Nanobody changes against gamma-glutamylcyclotransferase, round by round

The target is gamma-glutamylcyclotransferase from a Chloroflexota bacterium. Every structure and binding effect described here is a computer prediction; nothing has been measured in a laboratory.

Target sequence: MKSPFFYFGFGSNLNESRLHIHCPSAQFLTTAELPHFRLAFTIRSENTWQGGVGDILPSSDESVWGALWLIDDEDSEELDKQEGVFRTPPAYQRKSVQVRTPANDLITCRTYQVVSPNFAGYSPSSAYKETMLKGAKEIGLPDFYIDFLENI

Starting nanobody, numbered straight along the chain rather than by an antibody scheme: QVQLVESGGGLVQAGDSLRLSCAASGLTFRNYLMGWFRQAPGREREFVALILSTGGTTYGTDSVKGRFAISRDNAKNTMYLQMNSLKPEDTAVYYCAAFGLGRPERGITYWGQGTQVTVSS

Predicted complex (target, then binder):
Amino acid sequence: MKSPFFYFGFGSNLNESRLHIHCPSAQFLTTAELPHFRLAFTIRSENTWQGGVGDILPSSDESVWGALWLIDDEDSEELDKQEGVFRTPPAYQRKSVQVRTPANDLITCRTYQVVSPNFAGYSPSSAYKETMLKGAKEIGLPDFYIDFLENI
Amino acid sequence: QVQLVESGGGLVQAGDSLRLSCAASGLTFRNYLMGWFRQAPGREREFVALILSTGGTTYGTDSVKGRFAISRDNAKNTMYLQMNSLKPEDTAVYYCAAFGLGRPERGITYWGQGTQVTVSS
Repeated sequence: MKSPFFYFGFGSNLNESRLHIHCPSAQFLTTAELPHFRLAFTIRSENTWQGGVGDILPSSDESVWGALWLIDDEDSEELDKQEGVFRTPPAYQRKSVQVRTPANDLITCRTYQVVSPNFAGYSPSSAYKETMLKGAKEIGLPDFYIDFLENI
Repeated sequence: QVQLVESGGGLVQAGDSLRLSCAASGLTFRNYLMGWFRQAPGREREFVALILSTGGTTYGTDSVKGRFAISRDNAKNTMYLQMNSLKPEDTAVYYCAAFGLGRPERGITYWGQGTQVTVSS
């Protein structure tokens, strides 16, 4: 019996193929809603994406939709590495959140939030947007949210 | 119509064993990842154990590792939780969950109604 963690992915890690690069154990469980947050692009990826990459910011009237993943704890440090947790300064940090499943149950899970956000924001690259959108369609996020993602 | 029906709960003393069953109907069982979650009064529902569709890989929360074992019988459409060395902290309603793996089931989740486990000291 292995130890897992639950992970909420809302950016490029909506895409299973992308997530499997660092977390080959990742198993998709369900779509999920993170209430009282909004999707933003507050940090720039210079090498991988060459544009803004996803963040979550508090927002009382909005939600972020994403994927709930089950990941083997053996992949936990590699996920931190992907998120730039060990950089100086760190890109993202771990955050414990509660997400709502389609069955209306709350599940506590890990996500990542930008440590030093630029609130003026950045535009995501075409590559980042395509990766996120392909993942969102594959896991079946709601049509209104897919429309939202297409218009970023 | 999909149903997940838990059974095997009850009142036991600390140190006792129980075996929970989750019988599934109305779905293609092998296309689902299966799990157990539990909810104690005043607490959020928490993960207990999970088994992949083939039955080869199992996951469990740290507080149950070495005491609980999850298994599945795909021929009988049934998942099990063997609970040994039960503690008062294990007192909860135990829920069976099914998570769809492939289309069209991908992202679909079903829950059972729950079975009460009560462990007295």

The first round makes two changes, Y59G in CDR2 and R106H in CDR3. After Y59G and R106H, the binder is predicted to bind more loosely, by a clear margin. In the parent, Y59 lies against K2, S3, P4, L70 and D72 of the target, while R106 forms a salt bridge with the target's E16 and rests on F28. In the new model the nanobody sits differently and neither G59 nor H106 keeps a steady contact. Glycine has no side chain to replace the tyrosine ring, which probably contributes, but the two changes can't be separated. The parent stays the starting design.

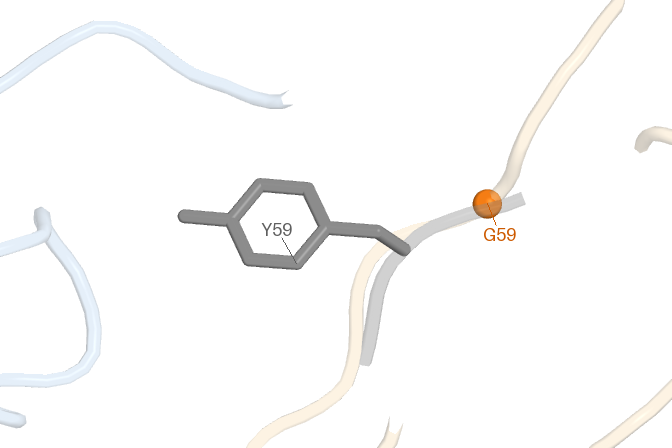
Close-up of Y59G, with the old binder laid onto the new pose: old side chain gray, new one orange, target residues blue, though none is close enough to be drawn. Each close-up shows one of several predicted models, with close polar atoms joined by dashes; the text follows the consensus of the predictions, so the two can differ.

The next round pairs L33I in CDR1 with T57I in CDR2. When L33I and T57I are applied, predicted contact with the target should weaken greatly. L33 rests on the target's L29, and T57 only grazes K2. In the variant the binder shifts: I33 now meets F6 and I107, and I57 has no lasting partner. Isoleucine is as greasy as leucine, so loss of hydrophobic character doesn't account for the result, and the contacts don't show which change matters. Neither is kept.

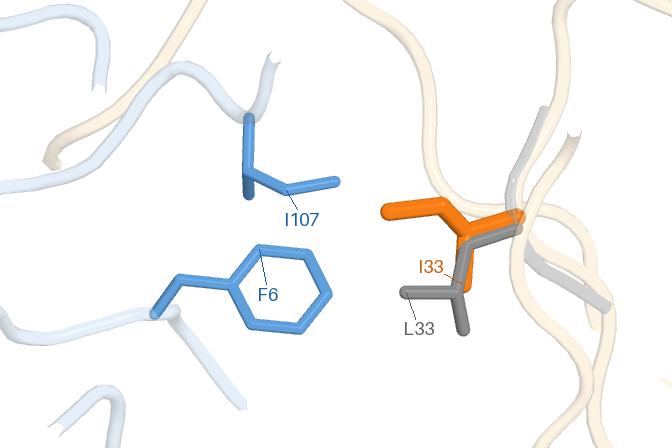
Close-up of L33I, with the old binder laid onto the new pose, showing target residues F6 and I107.

Now, when it comes to Y59H together with T109R, predicted binding to the target gets much worse. Y59 is the CDR2 residue that covers K2, S3, P4, L70 and D72; T109, in CDR3, makes only light contact with L29 and T30. With both replaced, the model no longer settles on a dependable placement, so there are no new contacts to read. Histidine is smaller and more polar than tyrosine, which may suit this mixed patch less well, but T109R could also be responsible. The parent is still the starting design.

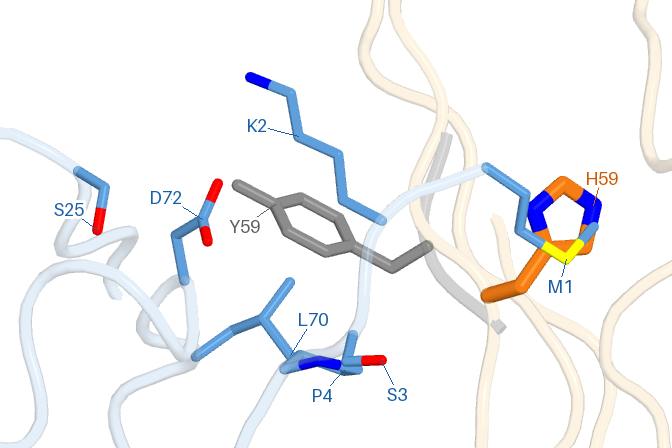
Close-up of Y59H, with the variant laid onto the earlier design's pose, showing target residues M1, K2, S3, P4, S25, L70 and D72.

This round has a single change in CDR3, L101M. If you make L101M in this binder, predicted binding to the target goes up. L101 lies against Q27, on a strand of the target, and M101 does the same. The list of partners doesn't change, so the contacts alone don't explain the gain; methionine's longer, more flexible side chain may simply fit a little better beside Q27. L101M is carried forward, and the parent is now the starting design plus this change.

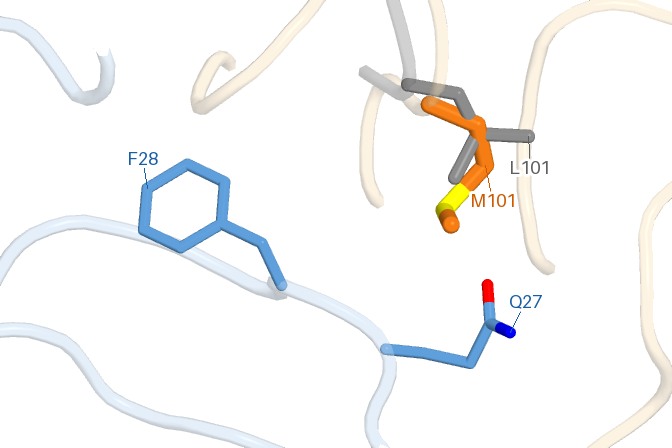
Close-up of L101M, showing target residues Q27 and F28.

Next comes G100L, right beside the new methionine in CDR3. If I had to sum up the predicted effect of G100L in a word, it'd be "worse", and by a lot. G100 has no steady contact with the target, and neither does L100, yet the whole binder takes up a different position. The contacts don't say why. One possibility is that a bulky side chain is poorly tolerated where glycine had none. The parent keeps G100.

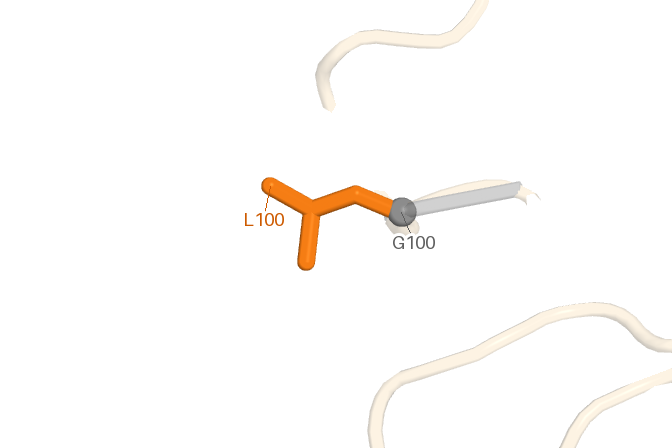
Close-up of G100L, with the old binder laid onto the new pose; no target residue is close enough to be drawn.

L50D moves the work to CDR2. Within the binder, the L50D change is predicted to decrease its affinity for the target sharply. L50 sits against F6 and L70, two hydrophobic residues on target strands. With aspartate there, the model finds no placement it can stand behind. The likely reason is that a charged side chain is a poor match for a greasy surface. L50 stays.

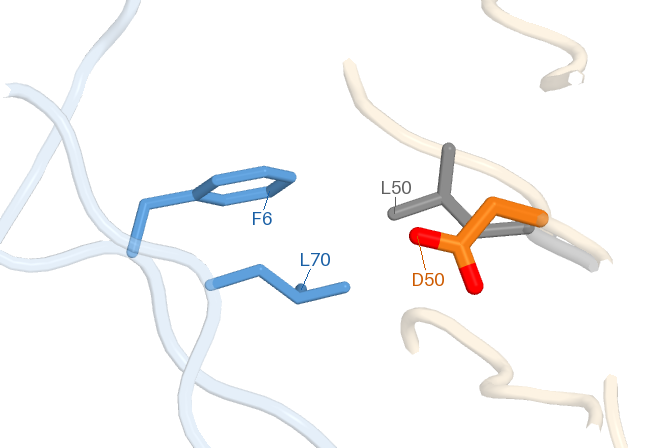
Close-up of L50D, with the variant laid onto the earlier design's pose, showing target residues F6 and L70.

Y59F is a small change on paper, removing only the tyrosine's hydroxyl. After Y59F, the binder is predicted to bind far more loosely. Y59 covers K2, S3, P4, L70 and D72, whereas F59 ends up against L29 and T30 in a shifted pose. The aromatic ring is still present, so a ring alone seems not to be enough; the polar hydroxyl probably matters beside a patch that includes K2, S3 and D72. The parent keeps its tyrosine.

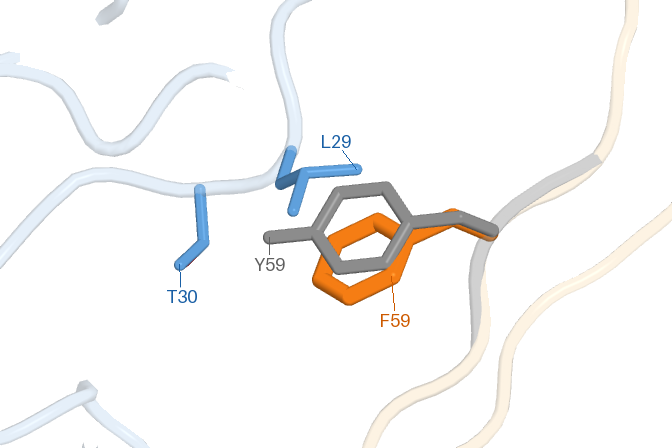
Close-up of Y59F, with the old binder laid onto the new pose, showing target residues L29 and T30.

This round combines L50R in CDR2 with G107S in CDR3. When L50R and G107S are applied, predicted contact with the target should weaken severely. L50 rests on F6 and L70, and the backbone of G107 hydrogen-bonds to the target's T30. The variant gives no trustworthy pose, so the fate of either contact is unknown. Arginine's charge is an awkward partner for F6 and L70, much as aspartate's is, though the share due to G107S can't be told. Both changes are dropped.

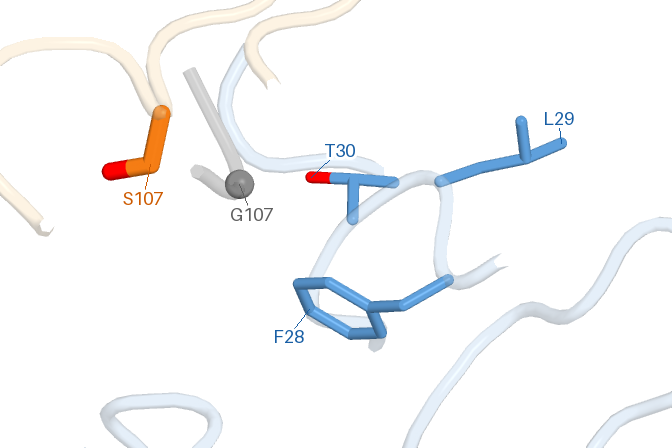
Close-up of G107S, with the variant laid onto the earlier design's pose, showing target residues F28, L29 and T30.

Now, when it comes to Y59N with G107A, predicted binding to the target gets much worse. The parent's Y59 spans K2, S3, P4, L70 and D72, and G107 offers its backbone hydrogen bond to T30. Once again the model can't place the variant reliably. Asparagine is polar but has no aromatic ring, so it probably can't cover the same patch. G107A was changed at the same time, so the blame may be shared. The parent is unchanged.

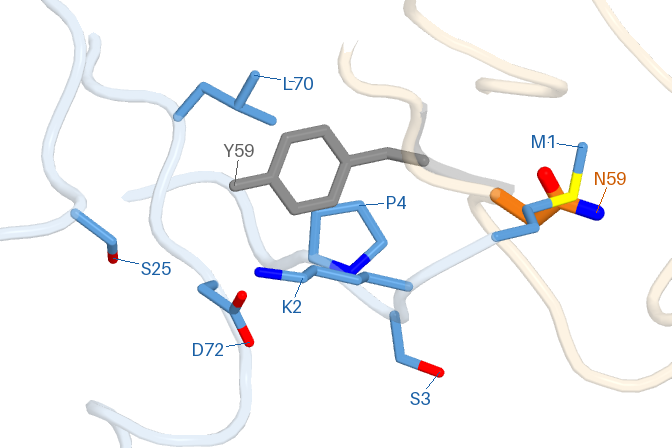
Close-up of Y59N, with the variant laid onto the earlier design's pose, showing target residues M1, K2, S3, P4, S25, L70 and D72.

L33E in CDR1 and Y59H in CDR2 are made together here. If you make L33E and Y59H in this binder, predicted binding to the target goes down a long way. In the parent L33 touches L29 and L70 only lightly, while Y59 holds its usual broad patch. In the variant the binder moves, E33 lands against F6 and I107, and H59 has no steady partner. A negative charge beside two hydrophobic residues is unlikely to help, but this pairing doesn't isolate either change. Neither goes forward.

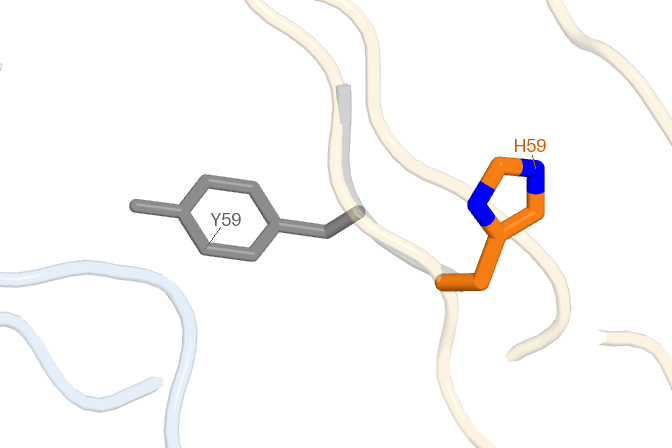
Close-up of Y59H, with the old binder laid onto the new pose; no target residue is close enough to be drawn.

The next pair is L33F in CDR1 and F99G in CDR3. If I had to sum up the predicted effect of L33F and F99G in a word, it'd be "better", and by a large margin. L33 barely meets L29 and L70, but F33 lies firmly against Q27 and L29. F99 had rested on L29, and G99 touches nothing steadily. Elsewhere, R45 gains packing against D105, F47 against L70 and L52 against Q27, while E44 loses hydrogen bonds to Q98 and T108 and L50 loses F6. It looks as if the aromatic contact with L29 is now supplied from CDR1 instead of CDR3, though this round can't separate the two changes. Both are carried forward, so the parent now has L33F, F99G and L101M.

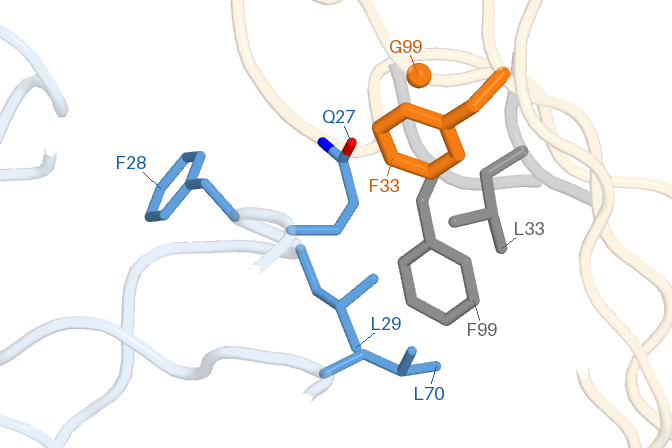
Close-up of L33F and F99G, showing target residues Q27, F28, L29 and L70.

R106K and I108V both fall in CDR3. Within the binder, the R106K and I108V changes are together predicted to decrease its affinity for the target greatly. R106 pairs with E16 and lies on F28; I108 shares a backbone-to-backbone hydrogen bond with L29. In the variant the pose differs, K106 only brushes P4, and V108 has no steady contact. Lysine keeps the positive charge, so charge alone evidently doesn't secure the salt bridge in this combination. The parent keeps R106 and I108.

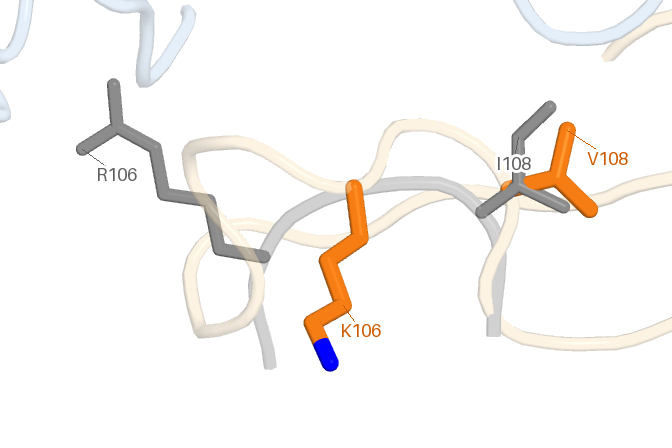
Close-up of R106K and I108V, with the old binder laid onto the new pose; no target residue is close enough to be drawn.

G107Y puts a large aromatic side chain into CDR3. After G107Y, the binder is predicted to bind more loosely, a clear loss rather than a drastic one. G107 makes slight contact with F28 and L29. Y107 instead lies against F5 and F6, and its side chain hydrogen-bonds to the backbone of F6, but the binder has moved to get there. The new contacts look reasonable in themselves; the likely cost is that so large a side chain doesn't fit the parent's arrangement. G107 stays.

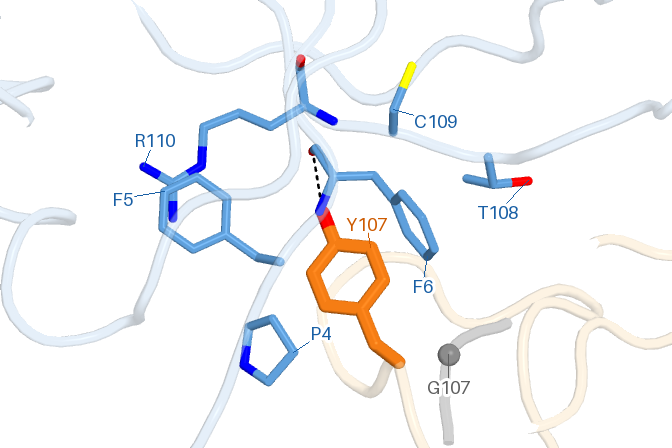
Close-up of G107Y, with the old binder laid onto the new pose, showing target residues P4, F5, F6, T108, C109 and R110.

I108A trims a CDR3 side chain. When I108A is applied, predicted contact with the target should weaken greatly. I108 and L29 are joined backbone to backbone, and in the variant's different pose A108 has no steady contact at all. Since that bond doesn't involve the side chain, its loss probably follows from the shift; the smaller, less hydrophobic alanine may hold the loop less well. The parent keeps its isoleucine.

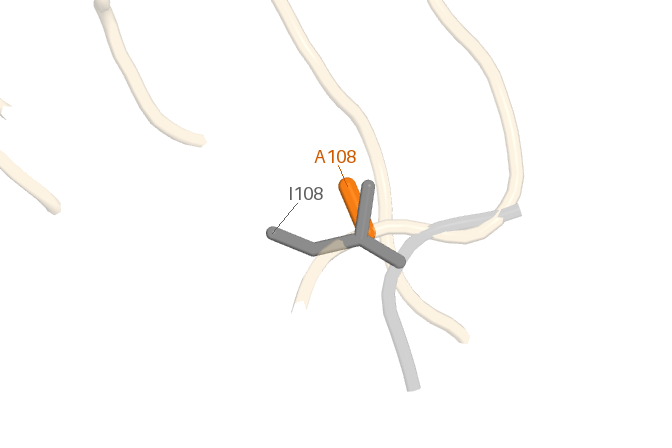
Close-up of I108A, with the old binder laid onto the new pose; no target residue is close enough to be drawn.

Now, when it comes to R106L, predicted binding to the target gets much worse. R106 has its salt bridge with E16 and its contact with F28. L106 turns up against P4 and F6 in a shifted pose. Leucine has no charge to offer E16, so the salt bridge can't form, and the new hydrophobic contacts don't appear to make up for it. The arginine remains in the parent.

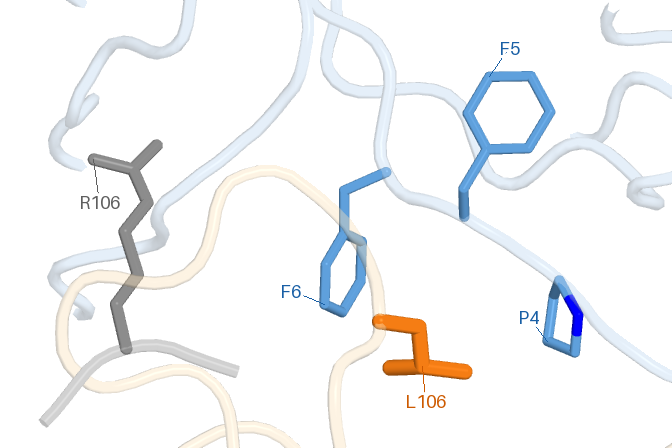
Close-up of R106L, with the old binder laid onto the new pose, showing target residues P4, F5 and F6.

R106S puts a small polar residue at the same CDR3 position. If you make R106S in this binder, predicted binding to the target goes down heavily. The E16 salt bridge and the F28 contact both disappear, the binder sits elsewhere, and S106 meets P4 and F5 only in passing. Serine is uncharged and short, so it probably can't replace either contact. The parent is unchanged.

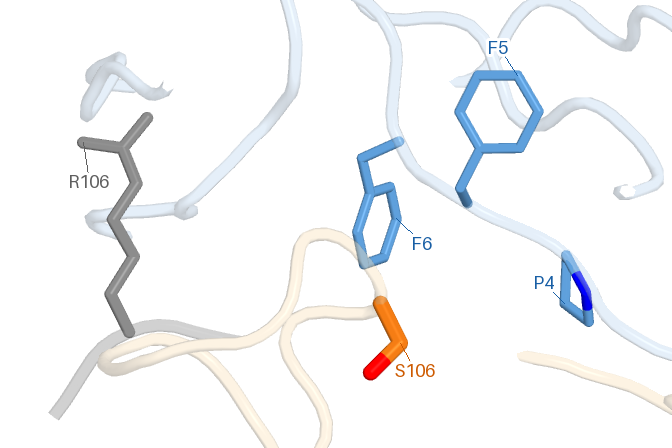
Close-up of R106S, with the old binder laid onto the new pose, showing target residues P4, F5 and F6.

L50Q returns to CDR2. If I had to sum up the predicted effect of L50Q in a word, it'd be "worse", and strongly so. In the current parent L50 has only slight contact with L29 and L70. Even so, with glutamine there the model can't commit to a pose. Glutamine carries no charge, so polarity by itself may be enough to disturb this hydrophobic spot. L50 is kept.

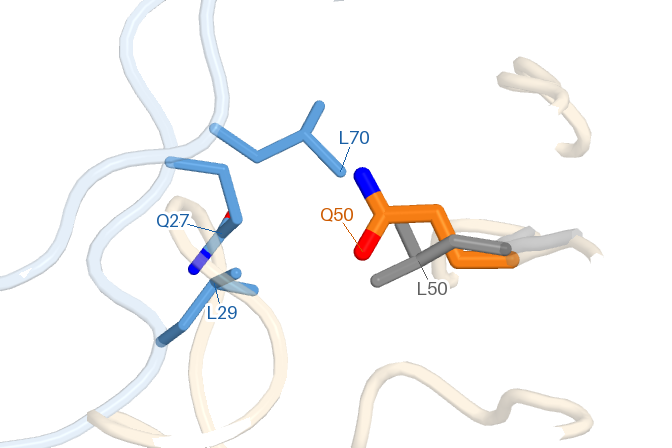
Close-up of L50Q, with the variant laid onto the earlier design's pose, showing target residues Q27, L29 and L70.

Y59P changes the CDR2 tyrosine once more. Within the binder, the Y59P change is predicted to decrease its affinity for the target by a large amount. In the current parent Y59 lies against K2, P4, L70 and D72. The proline variant has no pose clear enough to interpret. Proline lacks both the ring and the hydroxyl of tyrosine, so it probably can't cover that patch. The parent stands.

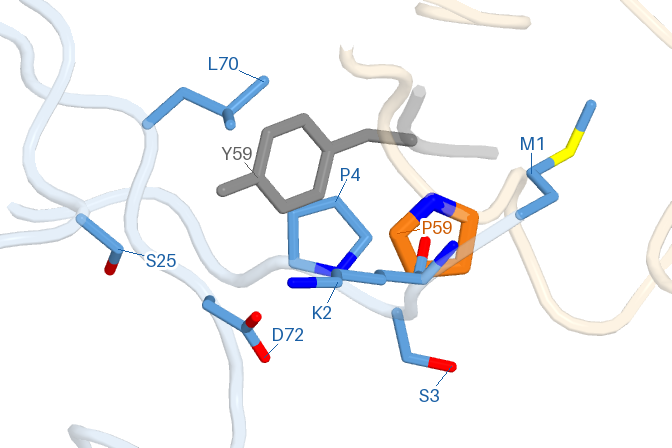
Close-up of Y59P, with the variant laid onto the earlier design's pose, showing target residues M1, K2, S3, P4, S25, L70 and D72.

The overall best is therefore the starting nanobody with L33F, F99G and L101M, predicted to bind far better than the start.

Final nanobody: QVQLVESGGGLVQAGDSLRLSCAASGLTFRNYFMGWFRQAPGREREFVALILSTGGTTYGTDSVKGRFAISRDNAKNTMYLQMNSLKPEDTAVYYCAAGGMGRPERGITYWGQGTQVTVSS

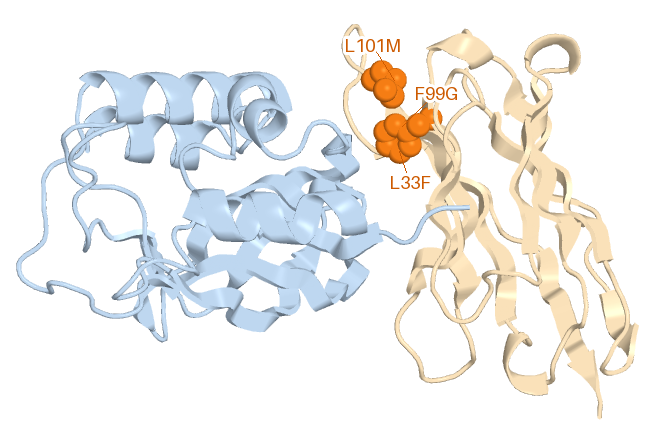
The whole final complex, with the target pale blue, the binder pale orange, and the side chains that differ from the start as orange spheres.

What does this target want from a binder? The predictions favor a tyrosine at 59, facing K2, P4, L70 and D72. Phenylalanine and proline each fail there alone, and glycine, histidine and asparagine fail in combinations, so both the ring and the hydroxyl seem to count. At 106 they favor arginine, which reaches E16 and F28: leucine and serine lose heavily on their own, while histidine and lysine were only tried alongside other changes.

Position 50 favors a hydrophobic residue. Aspartate and glutamine each fail alone, and arginine fails alongside G107S. At 33, phenylalanine against Q27 and L29 looks promising, but only as a pair with F99G; isoleucine and glutamate did badly there in other pairs. Methionine at 101, beside Q27, is a plain gain on its own.

In CDR3, the predictions favor leaving G100, G107 and I108 alone. G100L, G107Y and I108A each lose by themselves, even though G100 touches nothing steadily. The final model also shows R45 paired with D105, D62 and K65 hydrogen-bonded to S3, and the backbones of T58 and G60 bonded to K2. None of these was varied, so their importance is untested. The main things to avoid are polar or charged side chains at 50, any replacement of Y59 or R106 tried so far, and added bulk at 100 or 107.